# A nanobody against the RNA polymerase subunit Rpo5

The target is Rpo5, a subunit of the DNA-directed RNA polymerase of an unclassified *Pyrobaculum*, or possibly one domain of that subunit. The site combines a helical face with neighboring strands.

Target sequence: MCLGVSRVSLGVKEAVVIPREEAKELLRRLRLRPWQLPWIRSSDPLAQAVGAKPGDVLKIVRESPTAGEFVTYRLVVPG

Starting nanobody (VHH): DVQLQASGGGSVQAGGSLRLSCVASQNTDDFLGIGWYRQVPGSQRERVALIPLTRITYAGSVEGRFTISRDNAKNSIYLQMNNLKPEDSAVYYCRAETLRIYWGQGTQVTVSS

Computed backbone of the complex, before any changes:
Amino acid sequence: MCLGVSRVSLGVKEAVVIPREEAKELLRRLRLRPWQLPWIRSSDPLAQAVGAKPGDVLKIVRESPTAGEFVTYRLVVPG
Amino acid sequence: DVQLQASGGGSVQAGGSLRLSCVASQNTDDFLGIGWYRQVPGSQRERVALIPLTRITYAGSVEGRFTISRDNAKNSIYLQMNNLKPEDSAVYYCRAETLRIYWGQGTQVTVSS
């Protein structure tokens, strides 16, 4: 019945480029530098759909059958 | 886990006001975001007002009429809703963000003409 994690990666409910000021505060709260975030390439269809540019931080809300709704942040990188 | 309790819904005539409250199980400064969403039956939940890390945002349809506020001493946020319209009728939910999303139970708002 359940197909596992691969279907979760297709369960994007929302994606948005977050404002620069918010990205700085997010990174400060998480104690991370930008390059320590997981990456997404600017050519990725999701990044293209929201107009993300290299250097942007992308907020992605996903839904999983087992974990509910959760938020991931990705640094947009060239390519 | 985070627990959220929303209250303050009810029935009001168009043009009236209501104030919603949401009490969190922890200090609201600990969230990456906290705010209000609403849902009309048959539709997806929509953002009404959100306090992210830096600035408050509102849905365009409520801007100027609704105000979100926070009282950190009471682990609470509020939604002051003025000049209510029938299209504001919905179930209103409090939502908190960490790297997980938490929802409170809904509180019904009904605006009659």

Residues are numbered sequentially along each chain, without an antibody scheme. All structures and binding effects here are computed, and only experiments could confirm them.

At the start, the binder's L32 (CDR1) and L53 (CDR2) rest on the helical face around target L26. In CDR3, L99 and I101 form backbone hydrogen bonds with target V71 and E69, while E97 makes a salt bridge with target K59. Each candidate is built from the best design so far and compared with it.

## The CDR loops and their footing

What happens with P to Q at position 52, in CDR2? The replacement is computed to be unfavorable. Proline only grazes target E22, and with glutamine the binder cannot be placed reliably. That faint contact does not explain the result.

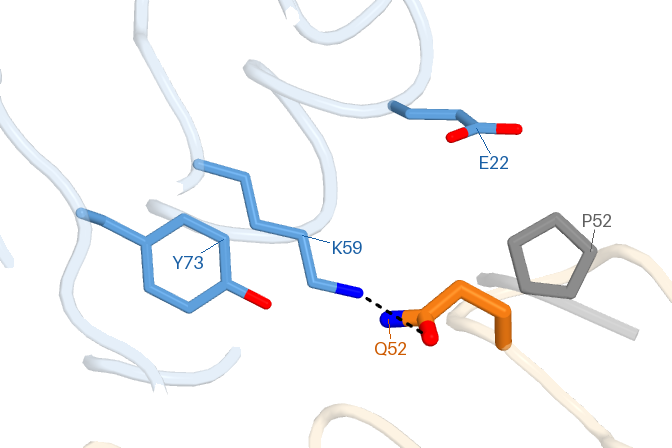
P to Q at position 52 near target E22, K59 and Y73, with the old side chain gray, the new one orange and the target's residues blue. Throughout, dashed lines are the polar contacts of just the one model drawn; the discussion ignores those that don't recur across predictions.

How does a candidate fare with D to E at position 30, L to Q at position 99 and R to D at position 100? It is far inferior by the score. Binder D30 and R100 have only faint contacts, whereas L99 lies against target Y73, and the candidate has no dependable pose. Losing a hydrophobic side chain or placing an acid near target E69 could each hurt, but neither is tested alone.

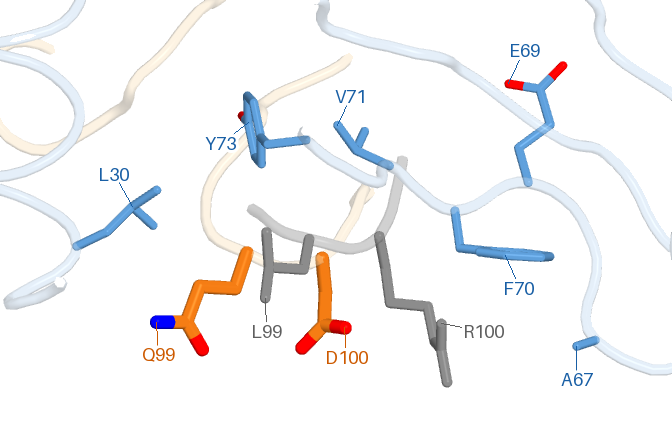
L to Q at position 99 and R to D at position 100, with target L30, E69, F70, V71 and Y73.

What about L to V at position 32, R to V at position 95 and E to W at position 97? The combination is computed to be strongly unfavorable. It shortens the side chain on target L26, removes an arginine skimming target V61 and gives up the acid paired with target K59. No credible pose emerges, so the causes cannot be separated.

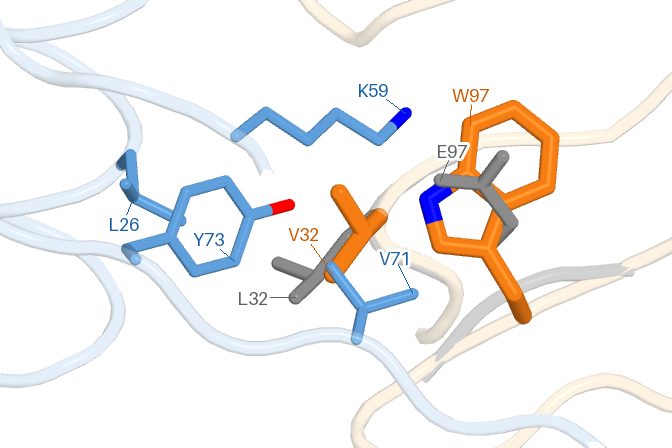
L to V at position 32 and E to W at position 97, laid onto the earlier design's pose beside target L26, K59, V71 and Y73.

What follows from T to V at position 54, T to N at position 98 and L to M at position 99? The score is essentially unchanged. Valine meets target E21 and E22 as threonine does, and position 98 stays peripheral. Methionine keeps leucine's backbone bond to target V71 and its contact with Y73, suggesting room for another flexible hydrophobic residue.

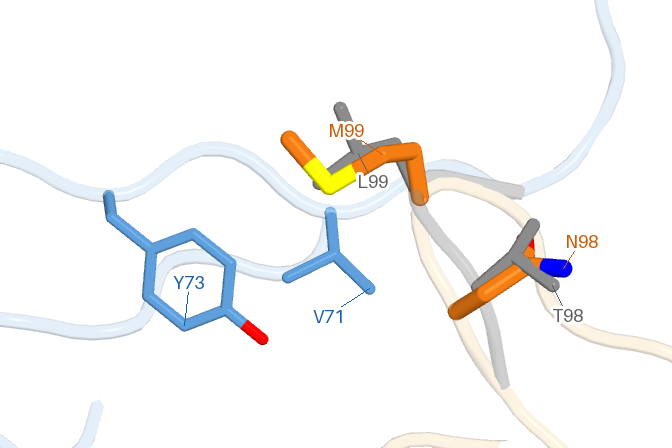
L to M at position 99 and T to N at position 98, with target V71 and Y73.

How do D to L at position 30, F to Y at position 31 and L to I at position 99 compare? Together they are inferior by the score. The original CDR1 pair only brushes target R29, and the candidate's placement is uncertain. Isoleucine branches near the backbone and might disturb the pairing with target V71, though the other replacements could equally be responsible.

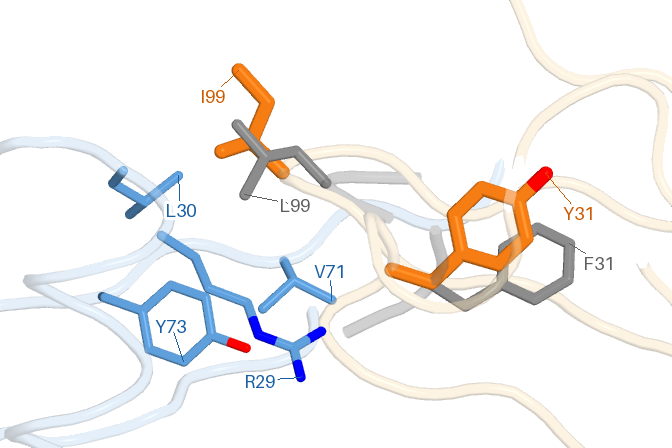
L to I at position 99 and F to Y at position 31, with target R29, L30, V71 and Y73.

What does D to E at position 29 do? It is computed to be neutral. Both acids hydrogen-bond to target R29 through the backbone, which probably makes side-chain length unimportant.

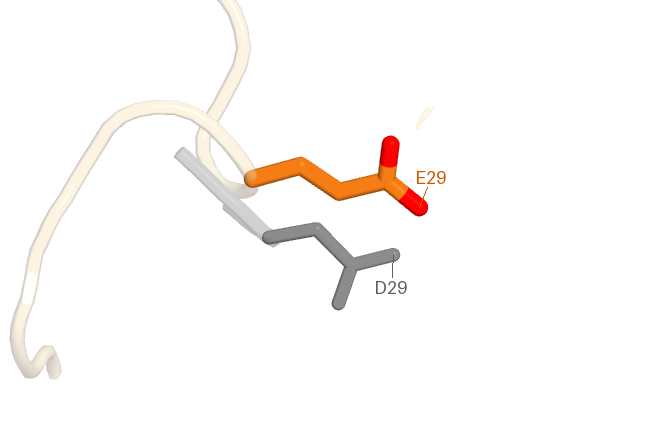
D to E at position 29, with no target residue close enough to be drawn.

And F to W at position 31, T to W at position 98 and I to N at position 101? This candidate scores as far inferior and cannot be positioned with confidence. Large rings replace residues that just reach target R29 and V71, and a polar amide replaces the isoleucine covering target V61, E69 and V71. Crowding and lost hydrophobic contact are both plausible. The starting design remains the best design so far.

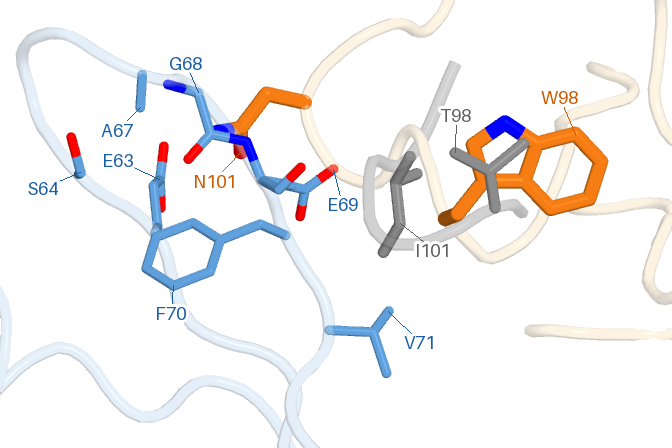
I to N at position 101 and T to W at position 98, laid onto the earlier design's pose near target E69, F70 and V71.

## CDR1 and CDR2 at the helical face

What is the effect of L to F at position 32? It is computed to be favorable and is carried forward. Leucine reaches only target L26, while phenylalanine also covers R29 and L30, and binder E97 now leans on target V71. The ring seems to fill more of this largely hydrophobic patch.

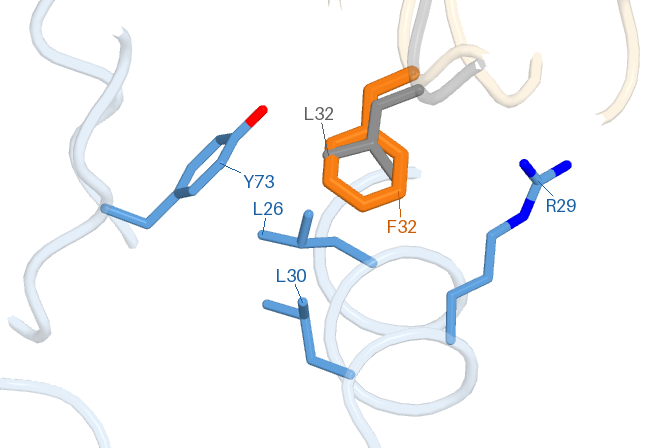
L to F at position 32, with target L26, R29, L30 and Y73.

How does F to L at position 32 fare alongside T to H at position 54 and R to W at position 100? The result is far inferior by the score, with no trustworthy pose. The candidate surrenders the ring on target L26, the threonine against target E22 and the arginine now hydrogen-bonded to the backbone of target A67. The failure cannot be assigned to any one of these.

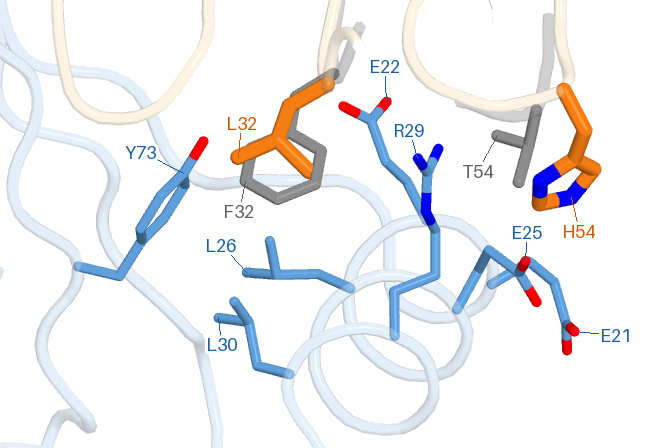
F to L at position 32 and T to H at position 54, with target E22, E25, L26, R29 and L30.

What about P to F at position 52? This candidate is superior by the score and becomes the best design so far. Where proline hardly reaches target E22, phenylalanine lies against I18, E22 and K59, probably burying the isoleucine and the carbon stems of the charged residues.

Elsewhere, binder F32 reaches target Y73, framework R47 forms a salt bridge with target E14, and binder T54 hydrogen-bonds to target E22. Binder E97 and R100 give up their contact with target V71 and bond to target A67, respectively.

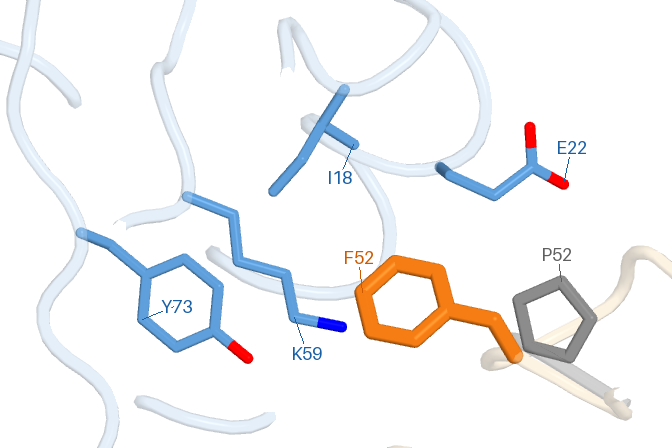
P to F at position 52, with target I18, E22, K59 and Y73.

## The strand edge and the helical patch

What comes of I to F at position 101? The score hardly moves, and isoleucine stays. The ring covers the same target V61, E69 and V71, but the hydrogen bonds to E69 from this position's backbone and from binder W103 disappear. Binder F52 also leaves target E22. Extra bulk may simply offset these losses.

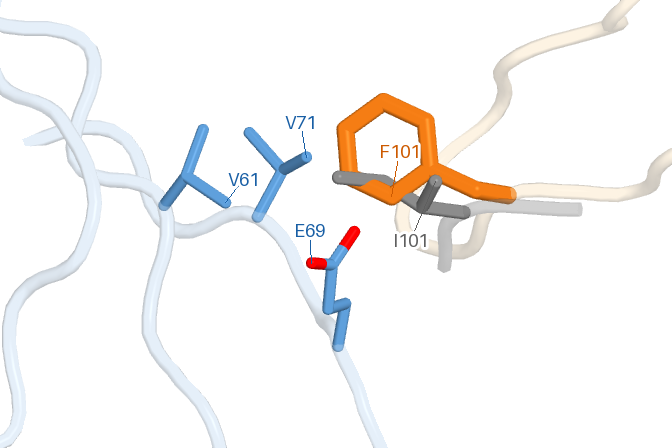
I to F at position 101, with target V61, E69 and V71.

How does F to I at position 32 compare? It is computed to be unfavorable. Isoleucine retains target L26 and L30 but loses R29 and Y73, and CDR2 loses contacts with target P19 and E22. New CDR3 hydrogen bonds to target Y73 and A67 apparently do not compensate in this setting.

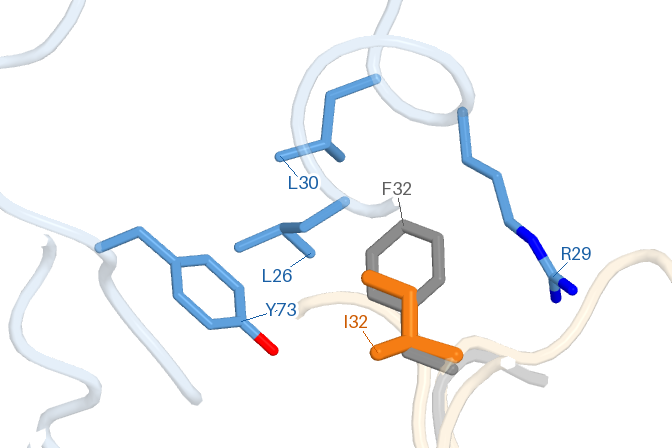
F to I at position 32, with target L26, R29, L30 and Y73.

What happens with R to F at position 100? The replacement is far inferior by the score. Arginine only skirts target A67, E69 and F70, whereas phenylalanine settles against F70, and binder E97 gains contact with target V71. These contacts do not explain the drop, although losing a positive charge near acidic E69 may matter.

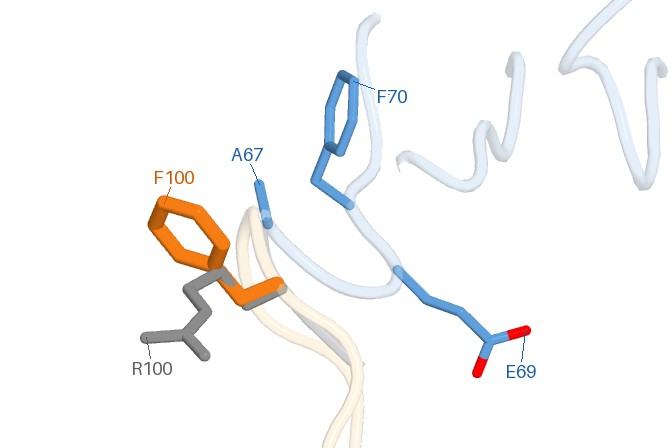
R to F at position 100, with target A67, E69 and F70.

What do D to E at position 29, L to I at position 53 and T to F at position 54 do together? They are computed to be favorable, and all three are kept. Binder position 29 loses its bond to target R29, and isoleucine holds target E22 and E25 while releasing L26 and R29. Phenylalanine trades threonine's hydrogen bond to E22 for contact along both glutamates. The ring may help by covering their carbon stems, but no candidate isolates it.

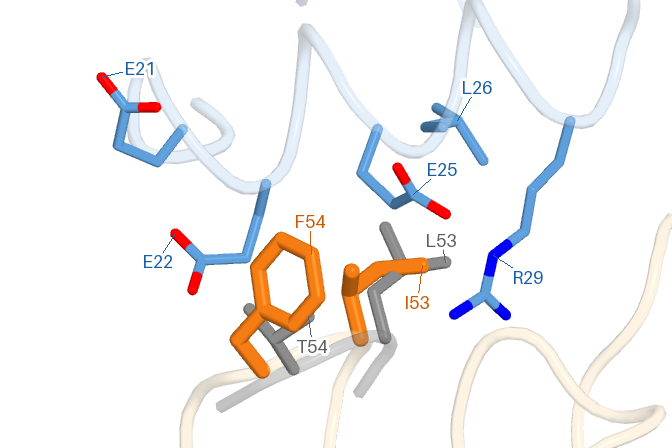
L to I at position 53 and T to F at position 54, with target E22, E25, L26 and R29.

What about F to V at position 32? It is computed to be strongly unfavorable. Valine touches target L26, L30 and Y73 but loses R29, which binder F31 and I53 now engage. Binder F52 and R55 pull away from target E22, and R55 also from P19. The cost may lie in this rearrangement as much as in the smaller side chain.

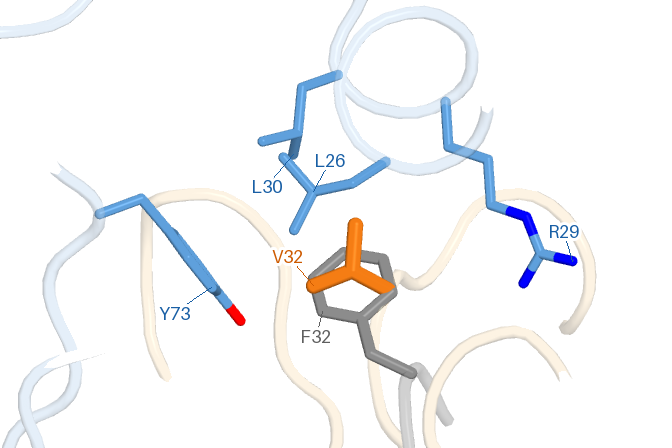
F to V at position 32, with target L26, R29, L30 and Y73.

How does R to K at position 100 fare? The two are about level by the score, so arginine stays. Lysine likewise makes only glancing contact around target E69 and F70. Given the phenylalanine result, a positive, flexible side chain may matter more here than close contact.

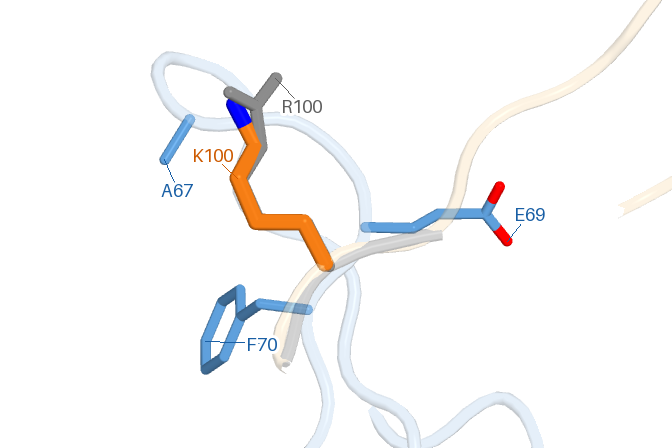
R to K at position 100, with target A67, E69 and F70.

## Across the helices and strands

What results from F to V at position 32, I to L at position 53 and I to F at position 101? The candidate is superior by the score and becomes the best design so far. Valine matches the ring's reach to target L26, R29 and L30, and leucine extends position 53 back onto L26 and R29. F101 adds target V61 and F70 while losing the backbone bond to E69.

Binder F31 gains a backbone bond to target R29. Against that, CDR2 loses some contact with target P19 and E22, and binder R70 and R95 approach like charges on target R29 and K59. Since V32 alone is strongly unfavorable and F101 alone is neutral in an earlier design, the replacements probably depend on one another.

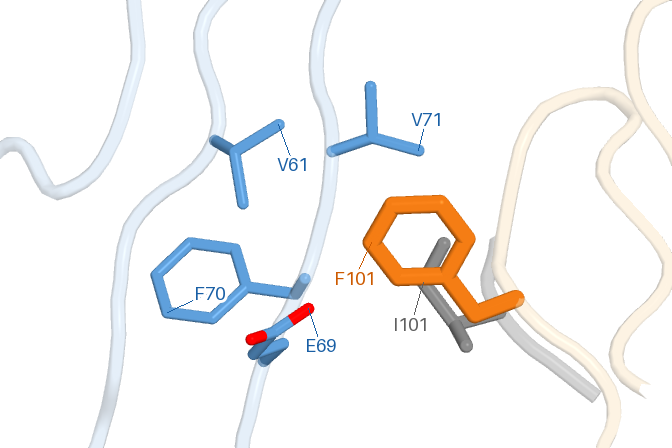
I to F at position 101, with the old binder laid onto the new pose beside target V61, E69, F70 and V71.

What about D to E at position 30, V to L at position 32 and F to E at position 52? The set is computed to be strongly unfavorable, and its pose is unresolved. It alters the acid now paired with target R31, enlarges the residue on target L26 and swaps the ring on target I18 and K59 for a charge. That last change looks chemically the most disruptive, but it is not isolated.

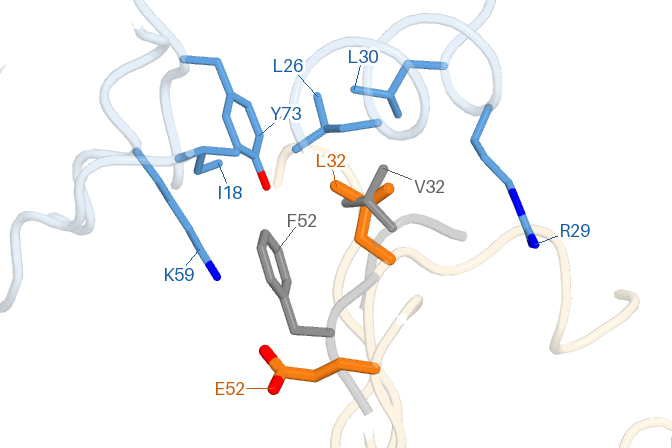
V to L at position 32 and F to E at position 52, with target I18, L26, R29, L30 and K59.

How do E to D at position 29, F to E at position 52 and F to I at position 101 fare? This candidate is far inferior by the score. Binder D29 and I101 recover backbone bonds to target R29 and E69, but I101 loses target V61 and F70, and binder F31 loses its bond to R29. E52 finds no lasting partner, even with target K59 nearby. This suggests that position 52 needs hydrophobic cover more than an opposite charge, though the other replacements may contribute.

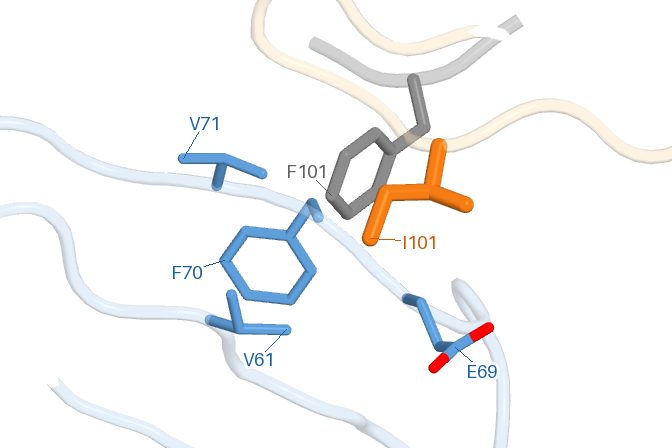
F to I at position 101, with target V61, E69, F70 and V71.

## What this target wants from a binder

The best design overall differs from the start at E29, V32, F52, F54 and F101. It is far superior to the start by the score, and its interface is predicted with confidence.

Final sequence: DVQLQASGGGSVQAGGSLRLSCVASQNTEDFVGIGWYRQVPGSQRERVALIFLFRITYAGSVEGRFTISRDNAKNSIYLQMNNLKPEDSAVYYCRAETLRFYWGQGTQVTVSS

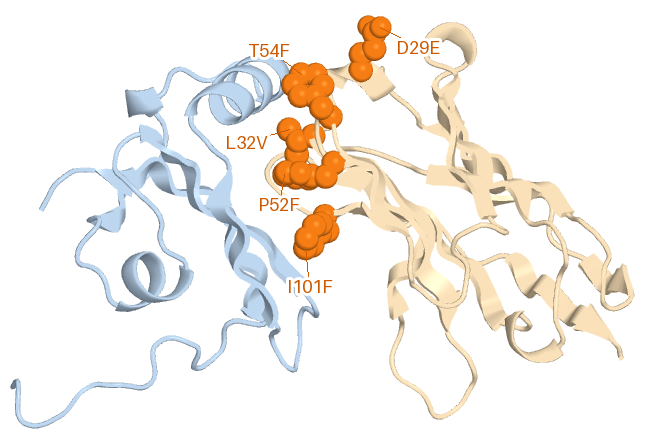
The whole final complex, with the target pale blue, the binder pale orange and the side chains that differ from the start as orange spheres.

The predictions favor hydrophobic cover across both helices and strands. An aromatic ring at binder position 52 suits target I18 and K59. Position 32 covers target L26, R29 and L30, where phenylalanine leads in single replacements and valine succeeds only alongside L53 and F101. On the helical face, L53 spans target E22 to R29 and F54 rests on E25. In CDR3, leucine or possibly methionine at position 99 suits target Y73, and a large hydrophobic residue at position 101 suits V61 and V71.

Salt bridges surround this core in the final model: binder D30 with target R31, R47 with E14, R55 with E22, R95 with E69 and E97 with K59. The predictions also favor arginine or lysine at position 100. They argue against phenylalanine there, against glutamine and probably glutamate at position 52, and against shrinking position 32 without accompanying changes.